Mutating a nanobody against a cytochrome from Enterobacteriaceae

Target cytochrome sequence: MTNETKPLTDFDQMMKDLSAENKPVEFGKYTFYVRPMTVAEYNIHTENDDKLSRDEETIFRCTMNKDGSQMFTNIEQVKLLNVQLRRVLIGNIAHLTLYIDPAVFEKK

Starting nanobody, numbered sequentially along the chain: QVQLQESGGGLVQAGGSLRLSCAVSGIAVSLLIMYWYRQAPGKQRELVAIITPKGNIDYADSAKGRFTISRDNTKNTVYLQMDNLKPEDTAVYYCNAQDKKNAYWGQGTQVTVSS

A model of the two together, with the target as the first chain:
Amino acid sequence: MTNETKPLTDFDQMMKDLSAENKPVEFGKYTFYVRPMTVAEYNIHTENDDKLSRDEETIFRCTMNKDGSQMFTNIEQVKLLNVQLRRVLIGNIAHLTLYIDPAVFEKK
Amino acid sequence: QVQLQESGGGLVQAGGSLRLSCAVSGIAVSLLIMYWYRQAPGKQRELVAIITPKGNIDYADSAKGRFTISRDNTKNTVYLQMDNLKPEDTAVYYCNAQDKKNAYWGQGTQVTVSS
Repeated sequence: MTNETKPLTDFDQMMKDLSAENKPVEFGKYTFYVRPMTVAEYNIHTENDDKLSRDEETIFRCTMNKDGSQMFTNIEQVKLLNVQLRRVLIGNIAHLTLYIDPAVFEKK
Repeated sequence: QVQLQESGGGLVQAGGSLRLSCAVSGIAVSLLIMYWYRQAPGKQRELVAIITPKGNIDYADSAKGRFTISRDNTKNTVYLQMDNLKPEDTAVYYCNAQDKKNAYWGQGTQVTVSS
């Protein structure tokens, strides 16, 4: 009688967090998955002065299903999301973009 | 109706090369953000390369220095040249296109790299 389910070490958890896996984002009982923008996508984002449309387009591109496929097939699906969910998604995408890949800023 | 058709996959020895093609119909490829993704068995689909309408290009770290995305507007086709292939590049490769309203996906082409 023993179950030796060992928790991940700090190093193991760090390596998992730094993996290529898309980041889960919790909203209520639902989980969404996001990836960072690439440098090219970031340039498209920053060149669009219309904050609402650029955020919608970035959510459209960077929100994934758990299996890594794209969650939204049409941007109208993104426009149906409430404001709070859109802010949570774009906030997490932006955070990943700026935090995980500092080289994104160097490719401008 | 927009359609994407991948081709060029196959079996290749490690160290070898393949060129994938994504033929686009129904819209000019120069208007689209074009992506290559790949998905190995049991893994998440992952971004490999992107080319934008303005010609800006990015690669995943796993592809840098070995893979090259390009676009031929005359043939309305996007390519992925894959050099120095490794067994871990074995996956189904998908092209994906996006305009500001819709996302489009191809059916995928299998790339198998033997050791």

All structures and binding effects here were computed, and none was measured.

1. The predicted binding call for I33Y with N56S was a large loss, so the starting design remained the running best. In the binder, I33 of CDR1 had rested against target I44, while N56 of CDR2 only grazed target A40 and N43. The variant could not be placed reliably. Tyrosine may have fitted poorly where isoleucine sat, but neither mutation was tested alone.

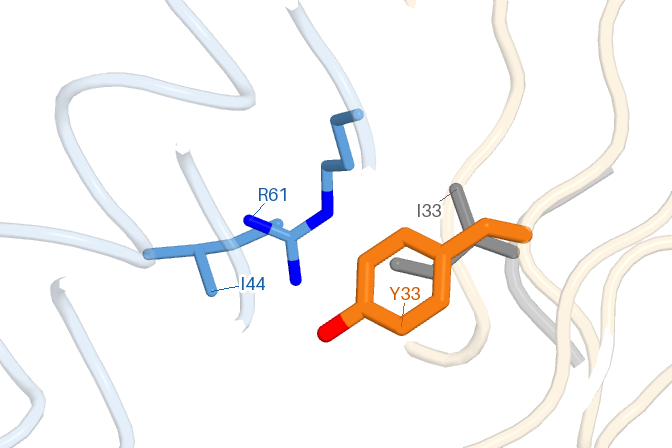
I33Y near target I44 and R61, with the old side chain gray, the new one orange and target residues blue. Dashes in these pictures mark polar contacts in a single prediction; the text goes by what most predictions agree on, which may be fewer bonds.

2. The expected effect on affinity of Q98F with K101Y, both in CDR3, was beneficial. Binder Q98 had touched target R61 and hydrogen-bonded to Q70. F98 gave up that bond but lay against target F60, R61 and Q70, suggesting that a ring suited this patch. Y101 kept the main-chain pairing with target I75 and added a backbone hydrogen bond to N74, while binder Q44 lost its bond to the target N22 backbone. Both mutations were carried forward.

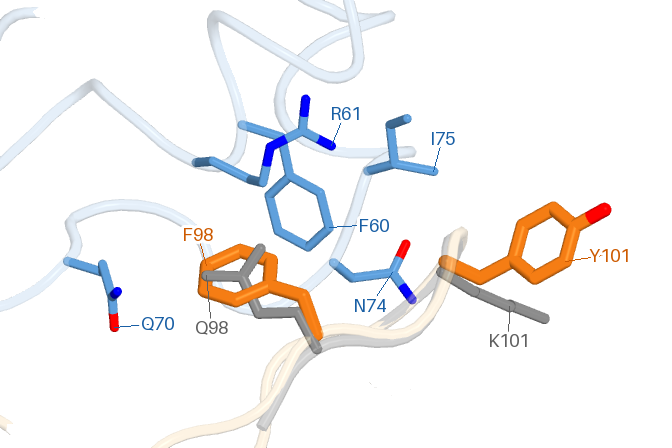
Q98F and K101Y with target F60, R61, Q70, N74 and I75.

3. D58A with Y101N was predicted to weaken binding greatly relative to the new running best. In CDR2, D58 had hydrogen-bonded to target T38 and the backbone of V39 and A40. Aspartate suits the exposed amides at the start of a helix, and alanine's side chain cannot bond to them. That loss was a plausible cause, though no dependable complex emerged and the ring at binder position 101 was also gone.

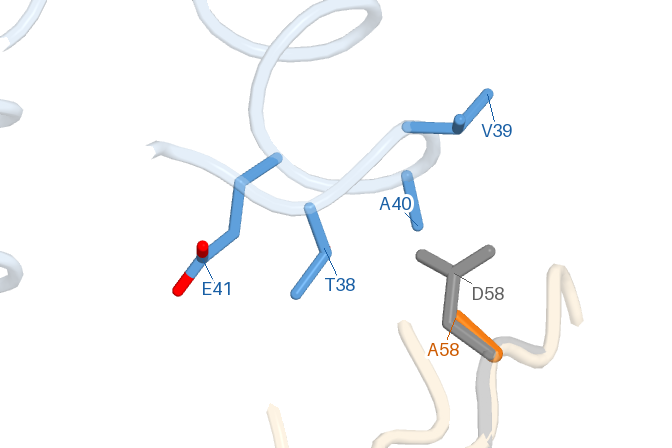
D58A, overlaid on the earlier pose, with target T38, V39, A40 and E41.

4. For K100S with A103G in CDR3, the computed call was a loss. Binder K100 had only brushed target E57, F60 and I75, and S100 just reached I75. G103 kept the main-chain bond to target T73 but lost alanine's packing against F60 and T73. The missing methyl group or a looser backbone may have been responsible. Binder Q44 regained its bond to target N22, without rescuing the variant.

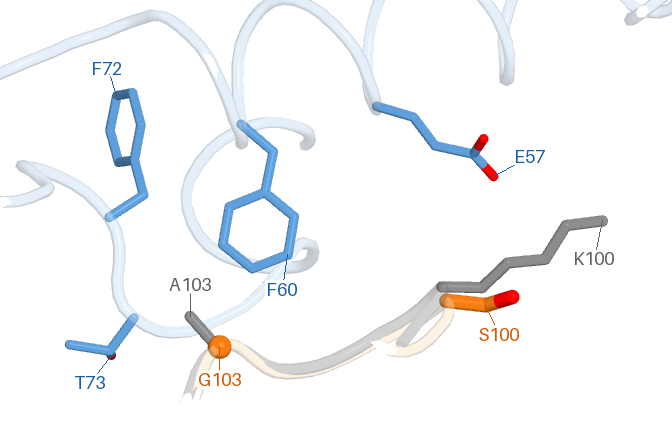
A103G and K100S beside target E57, F60, F72 and T73.

5. The modelled effect of I33D with Y101N on affinity was strongly detrimental. In the running best, I33 lay against target I44 and R61, and Y101 bonded through its backbone to target N74 and I75. The new arrangement was uncertain, but putting a charge against the nonpolar I44 could have been costly, even with arginine nearby.

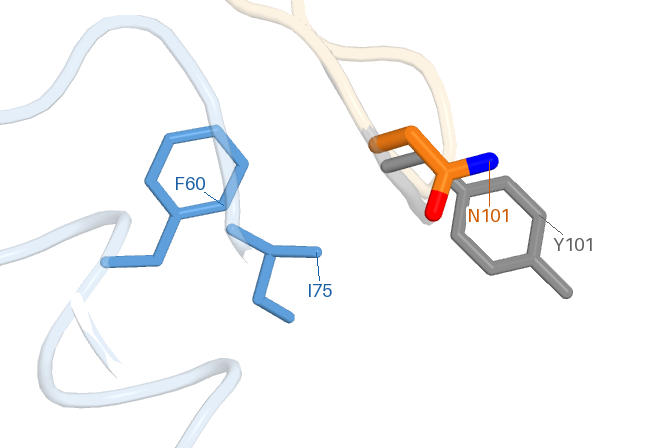
Y101N with target F60 and I75.

6. Y35L with A103L was expected to weaken binding sharply. Y35 in CDR1 had both contacted and hydrogen-bonded to target E41, and leucine has no hydroxyl to offer. At binder position 103, a larger residue might have crowded target F60 and T73. Without a trustworthy pose, both explanations remained inferences.

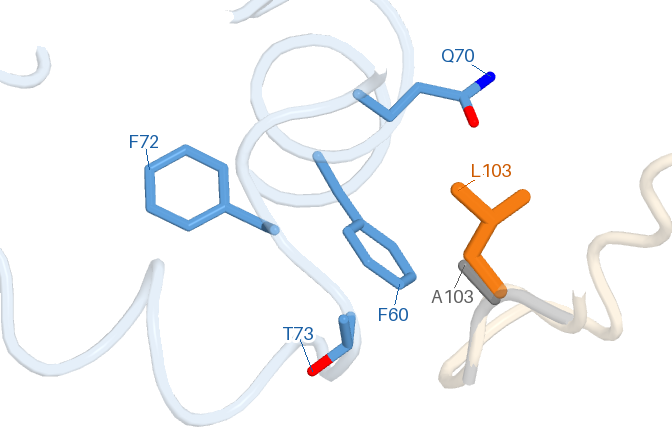
A103L, superimposed on the earlier pose, with target F60, Q70, F72 and T73.

7. The binding prediction for Y35W with N96Q was a large loss, with no reliable placement. Binder Y35 had hydrogen-bonded to target E41, and N96 in CDR3 to target Q70. Both replacements can still donate hydrogen bonds, so their extra size and different reach may have been the problem.

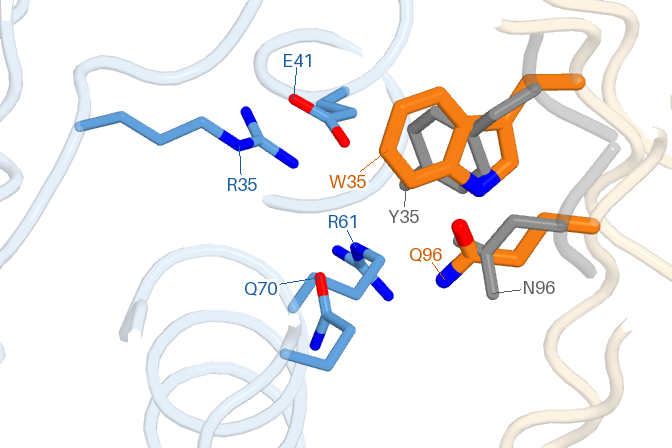
Y35W and N96Q among target R35, E41, R61 and Q70.

8. The effect of F98Q with N102D on predicted affinity was severely detrimental. The reversion removed the ring that had covered target F60, R61 and Q70, while N102D turned the amide bonded to target N74 into an acid. No clear binding mode resulted. Since the starting design had accommodated Q98, suspicion fell partly on D102, though it was never isolated.

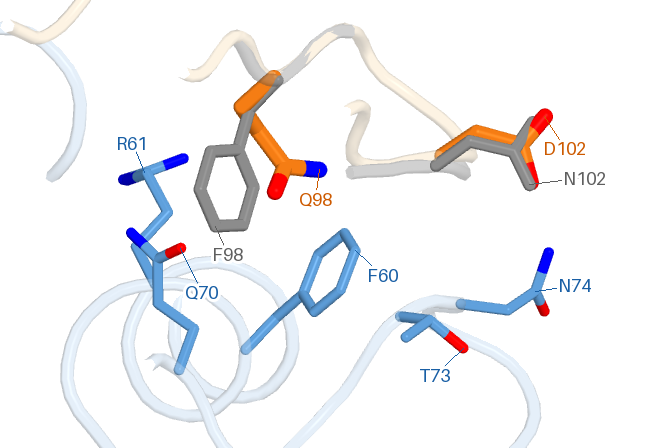
F98Q and N102D, set on the earlier pose, with target F60, R61, Q70, T73 and N74.

9. T52Y with A103N greatly weakened modelled binding. T52 in CDR2 had sat against target I44, and binder A103 against target F60 and T73. Both small residues became larger, so crowding was a reasonable guess, but the complex was too uncertain to confirm it.

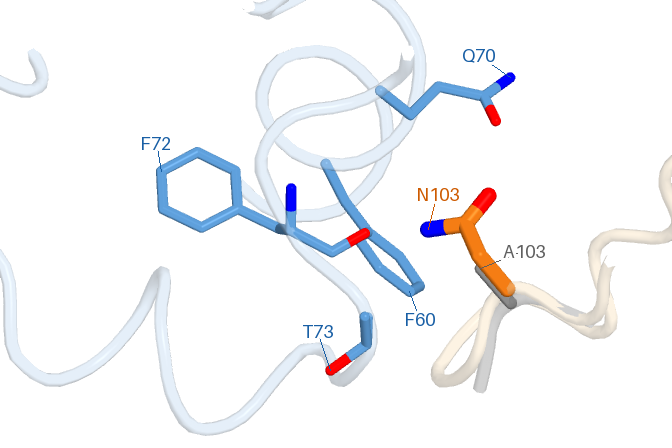
A103N, placed on the earlier pose, near target F60, Q70, F72 and T73.

10. The computed call for D58P with F98L was a large loss. P58 made no stable target contact, giving up aspartate's bonds to target T38, V39 and A40. L98 still touched target F60 and R61, but no longer Q70. Binder I57 picked up packing against target A40, and binder Q44 bonded to the target N22 backbone again, which apparently fell well short of compensating.

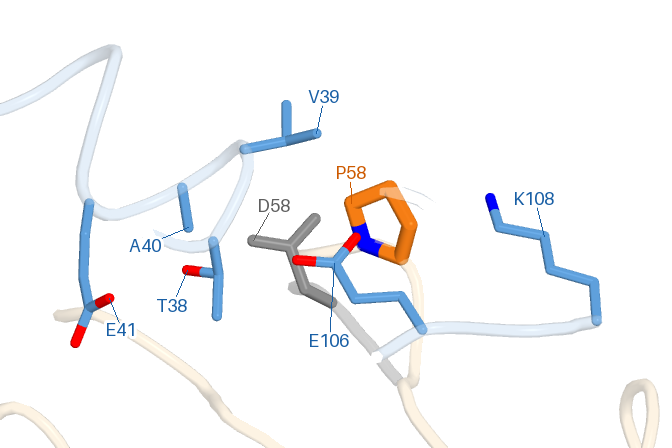
D58P with target T38, V39, A40, E41, E106 and K108.

11. The expected effect on affinity of I33P with N96G was very detrimental, and the pose was unresolved. The pair replaced the side chains that had packed against target I44 and R61 and bonded to target Q70. Proline restricts a backbone and glycine loosens it, so the binder's local shape may also have suffered.

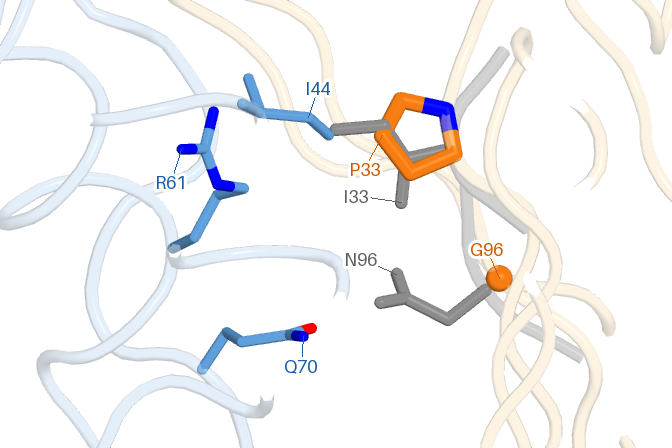
I33P and N96G, overlaid on the earlier pose, with target I44, R61 and Q70.

12. K100I with Y101D was predicted to weaken binding drastically. Binder K100 had lain just within reach of target E57, F60 and I75, with Y101 bonded to target N74 and I75. No dependable new contacts could be read. Removing a positive charge and adding a negative one may have suited this acidic neighbourhood poorly.

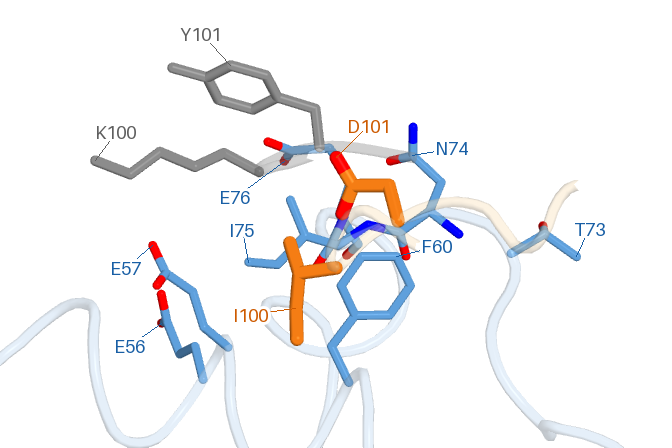
K100I and Y101D, on the earlier pose, with target residues including E56, E57, I75 and E76.

13. For Y35M with K54I, the predicted binding call was a heavy loss. Binder Y35 had hydrogen-bonded to target E41, and K54 in CDR2 had formed a salt bridge with target E47. The variant found no convincing orientation, perhaps because nonpolar replacements could satisfy neither glutamate.

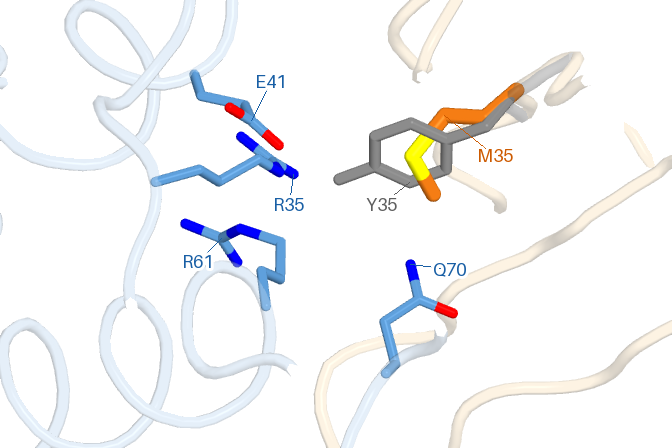
Y35M, superimposed on the earlier pose, with target R35, E41, R61 and Q70.

14. The computed effect of I33T with Y101F on affinity was strongly detrimental, with no reliable complex. Threonine offered less nonpolar surface where isoleucine had met target I44 and R61. Y101F removed only a hydroxyl, and because Y101 had bonded to the target through its backbone, those contacts did not explain any cost from that mutation.

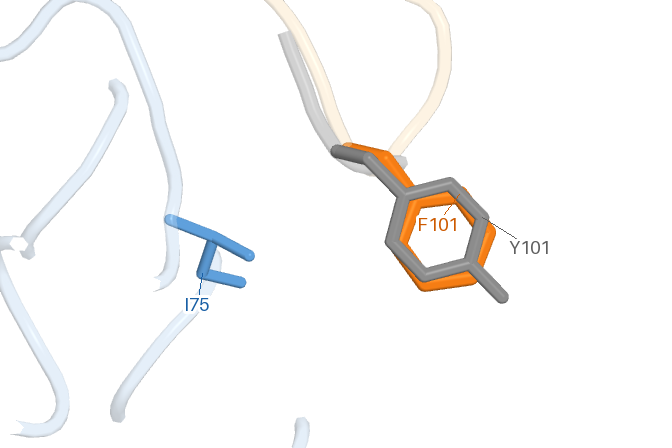
Y101F, set on the earlier pose, beside target I75.

15. Y35F with Y101F was expected to weaken binding greatly. Both rings remained and only their hydroxyls went, yet the binder could no longer be positioned with confidence. Losing the bond from binder Y35 to target E41 was the simplest explanation, although Y101F, shared with the previous variant, could not be cleared.

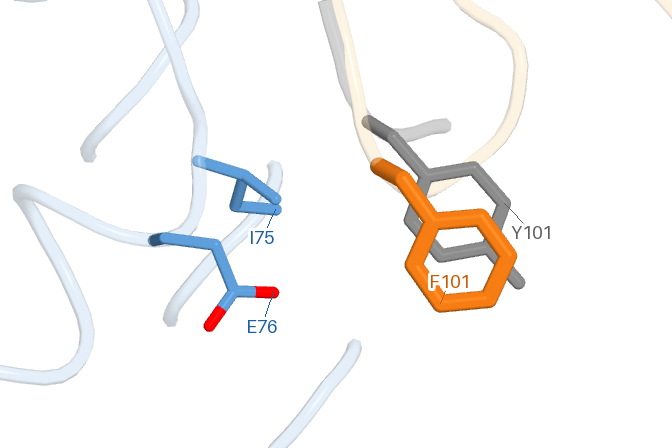
Y101F near target I75 and E76.

16. The modelled binding call for I33V with D58H was a large loss. Valine shortened the side chain that had met target I44 and R61, and histidine probably could not reproduce aspartate's bonds to target T38, V39 and A40. The new geometry remained uncertain.

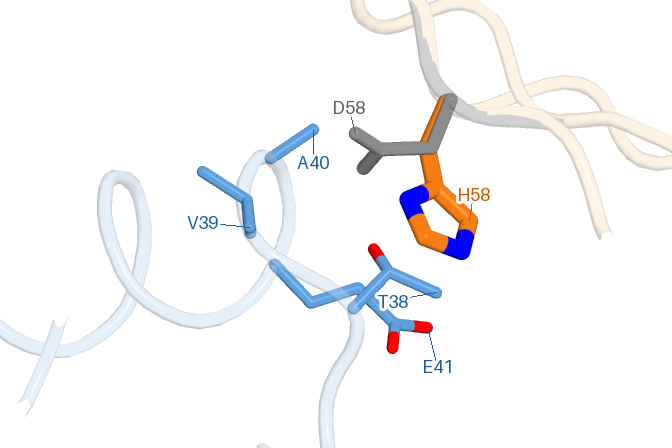
D58H, placed on the earlier pose, with target T38, V39, A40 and E41.

17. The predicted effect on affinity of Y35I with N56D was severely detrimental. Isoleucine could not supply tyrosine's bond to target E41, and N56D put an acid where asparagine had skimmed target A40 and N43, on an already acidic helix. Either could have contributed, and there was no credible pose to inspect.

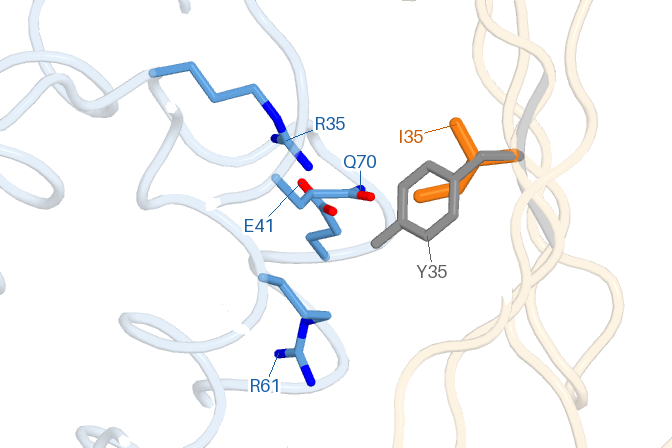
Y35I, overlaid on the earlier pose, with target R35, E41, R61 and Q70.

18. N56W with D99T was predicted to strengthen binding, and both mutations were kept. Where binder N56 had hardly reached target A40 and N43, W56 spread across A40, N43, I44 and E47. Binder position 99 in CDR3 only grazed target F60 before and after. The broad indole lying on the helix was therefore the likelier contributor, though removing the charge of D99 might also have helped.

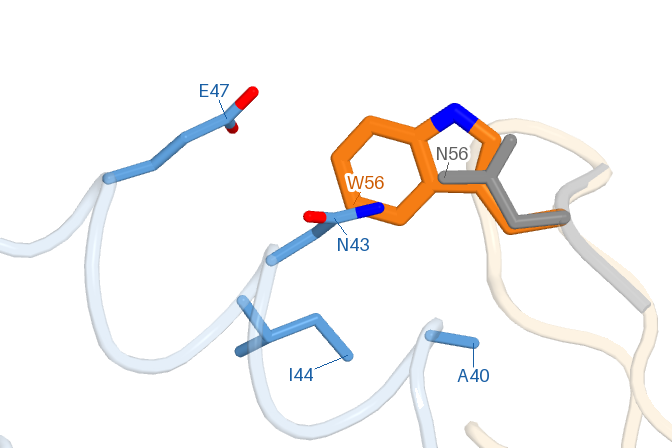
N56W with target A40, N43, I44 and E47.

The overall best was variant 18, carrying N56W, Q98F, D99T and K101Y. It was predicted to be far better than the starting design, with moderate confidence in its interface.

Final sequence: QVQLQESGGGLVQAGGSLRLSCAVSGIAVSLLIMYWYRQAPGKQRELVAIITPKGWIDYADSAKGRFTISRDNTKNTVYLQMDNLKPEDTAVYYCNAFTKYNAYWGQGTQVTVSS

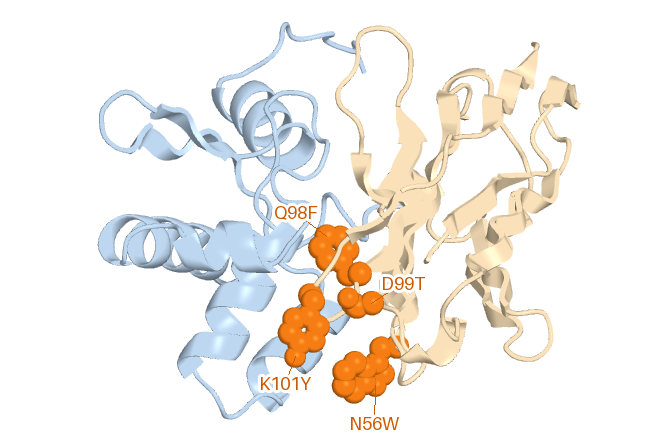
The final complex, with the target pale blue, the binder pale orange and side chains that differ from the start as orange spheres.

Along target residues T38 to E47, the predictions favored specific polar partners combined with nonpolar packing. The binder supplied aspartate at 58 for the start of the helix, tyrosine at 35 for target E41 and lysine at 54 for target E47. Binder I33, T52 and a large aromatic at 56 gathered around target I44.

Around target F60 and Q70 to I75, they favored a binder with phenylalanine at 98, tyrosine at 101, asparagine at 102 and alanine at 103, keeping the main-chain bonds to target T73 and I75. Binder framework residues Y37, Q44, R45 and W105 also contacted the target loop from M64 to Q70, but were never varied.

The predictions disfavored every variant that replaced binder I33, Y35, D58 or A103, even conservatively, and every one that introduced an aspartate. Because the mutations came in pairs, each positional preference is an inference. Overall, they favored preserving those residues while adding aromatic surface where the binder had room to cover more of the target.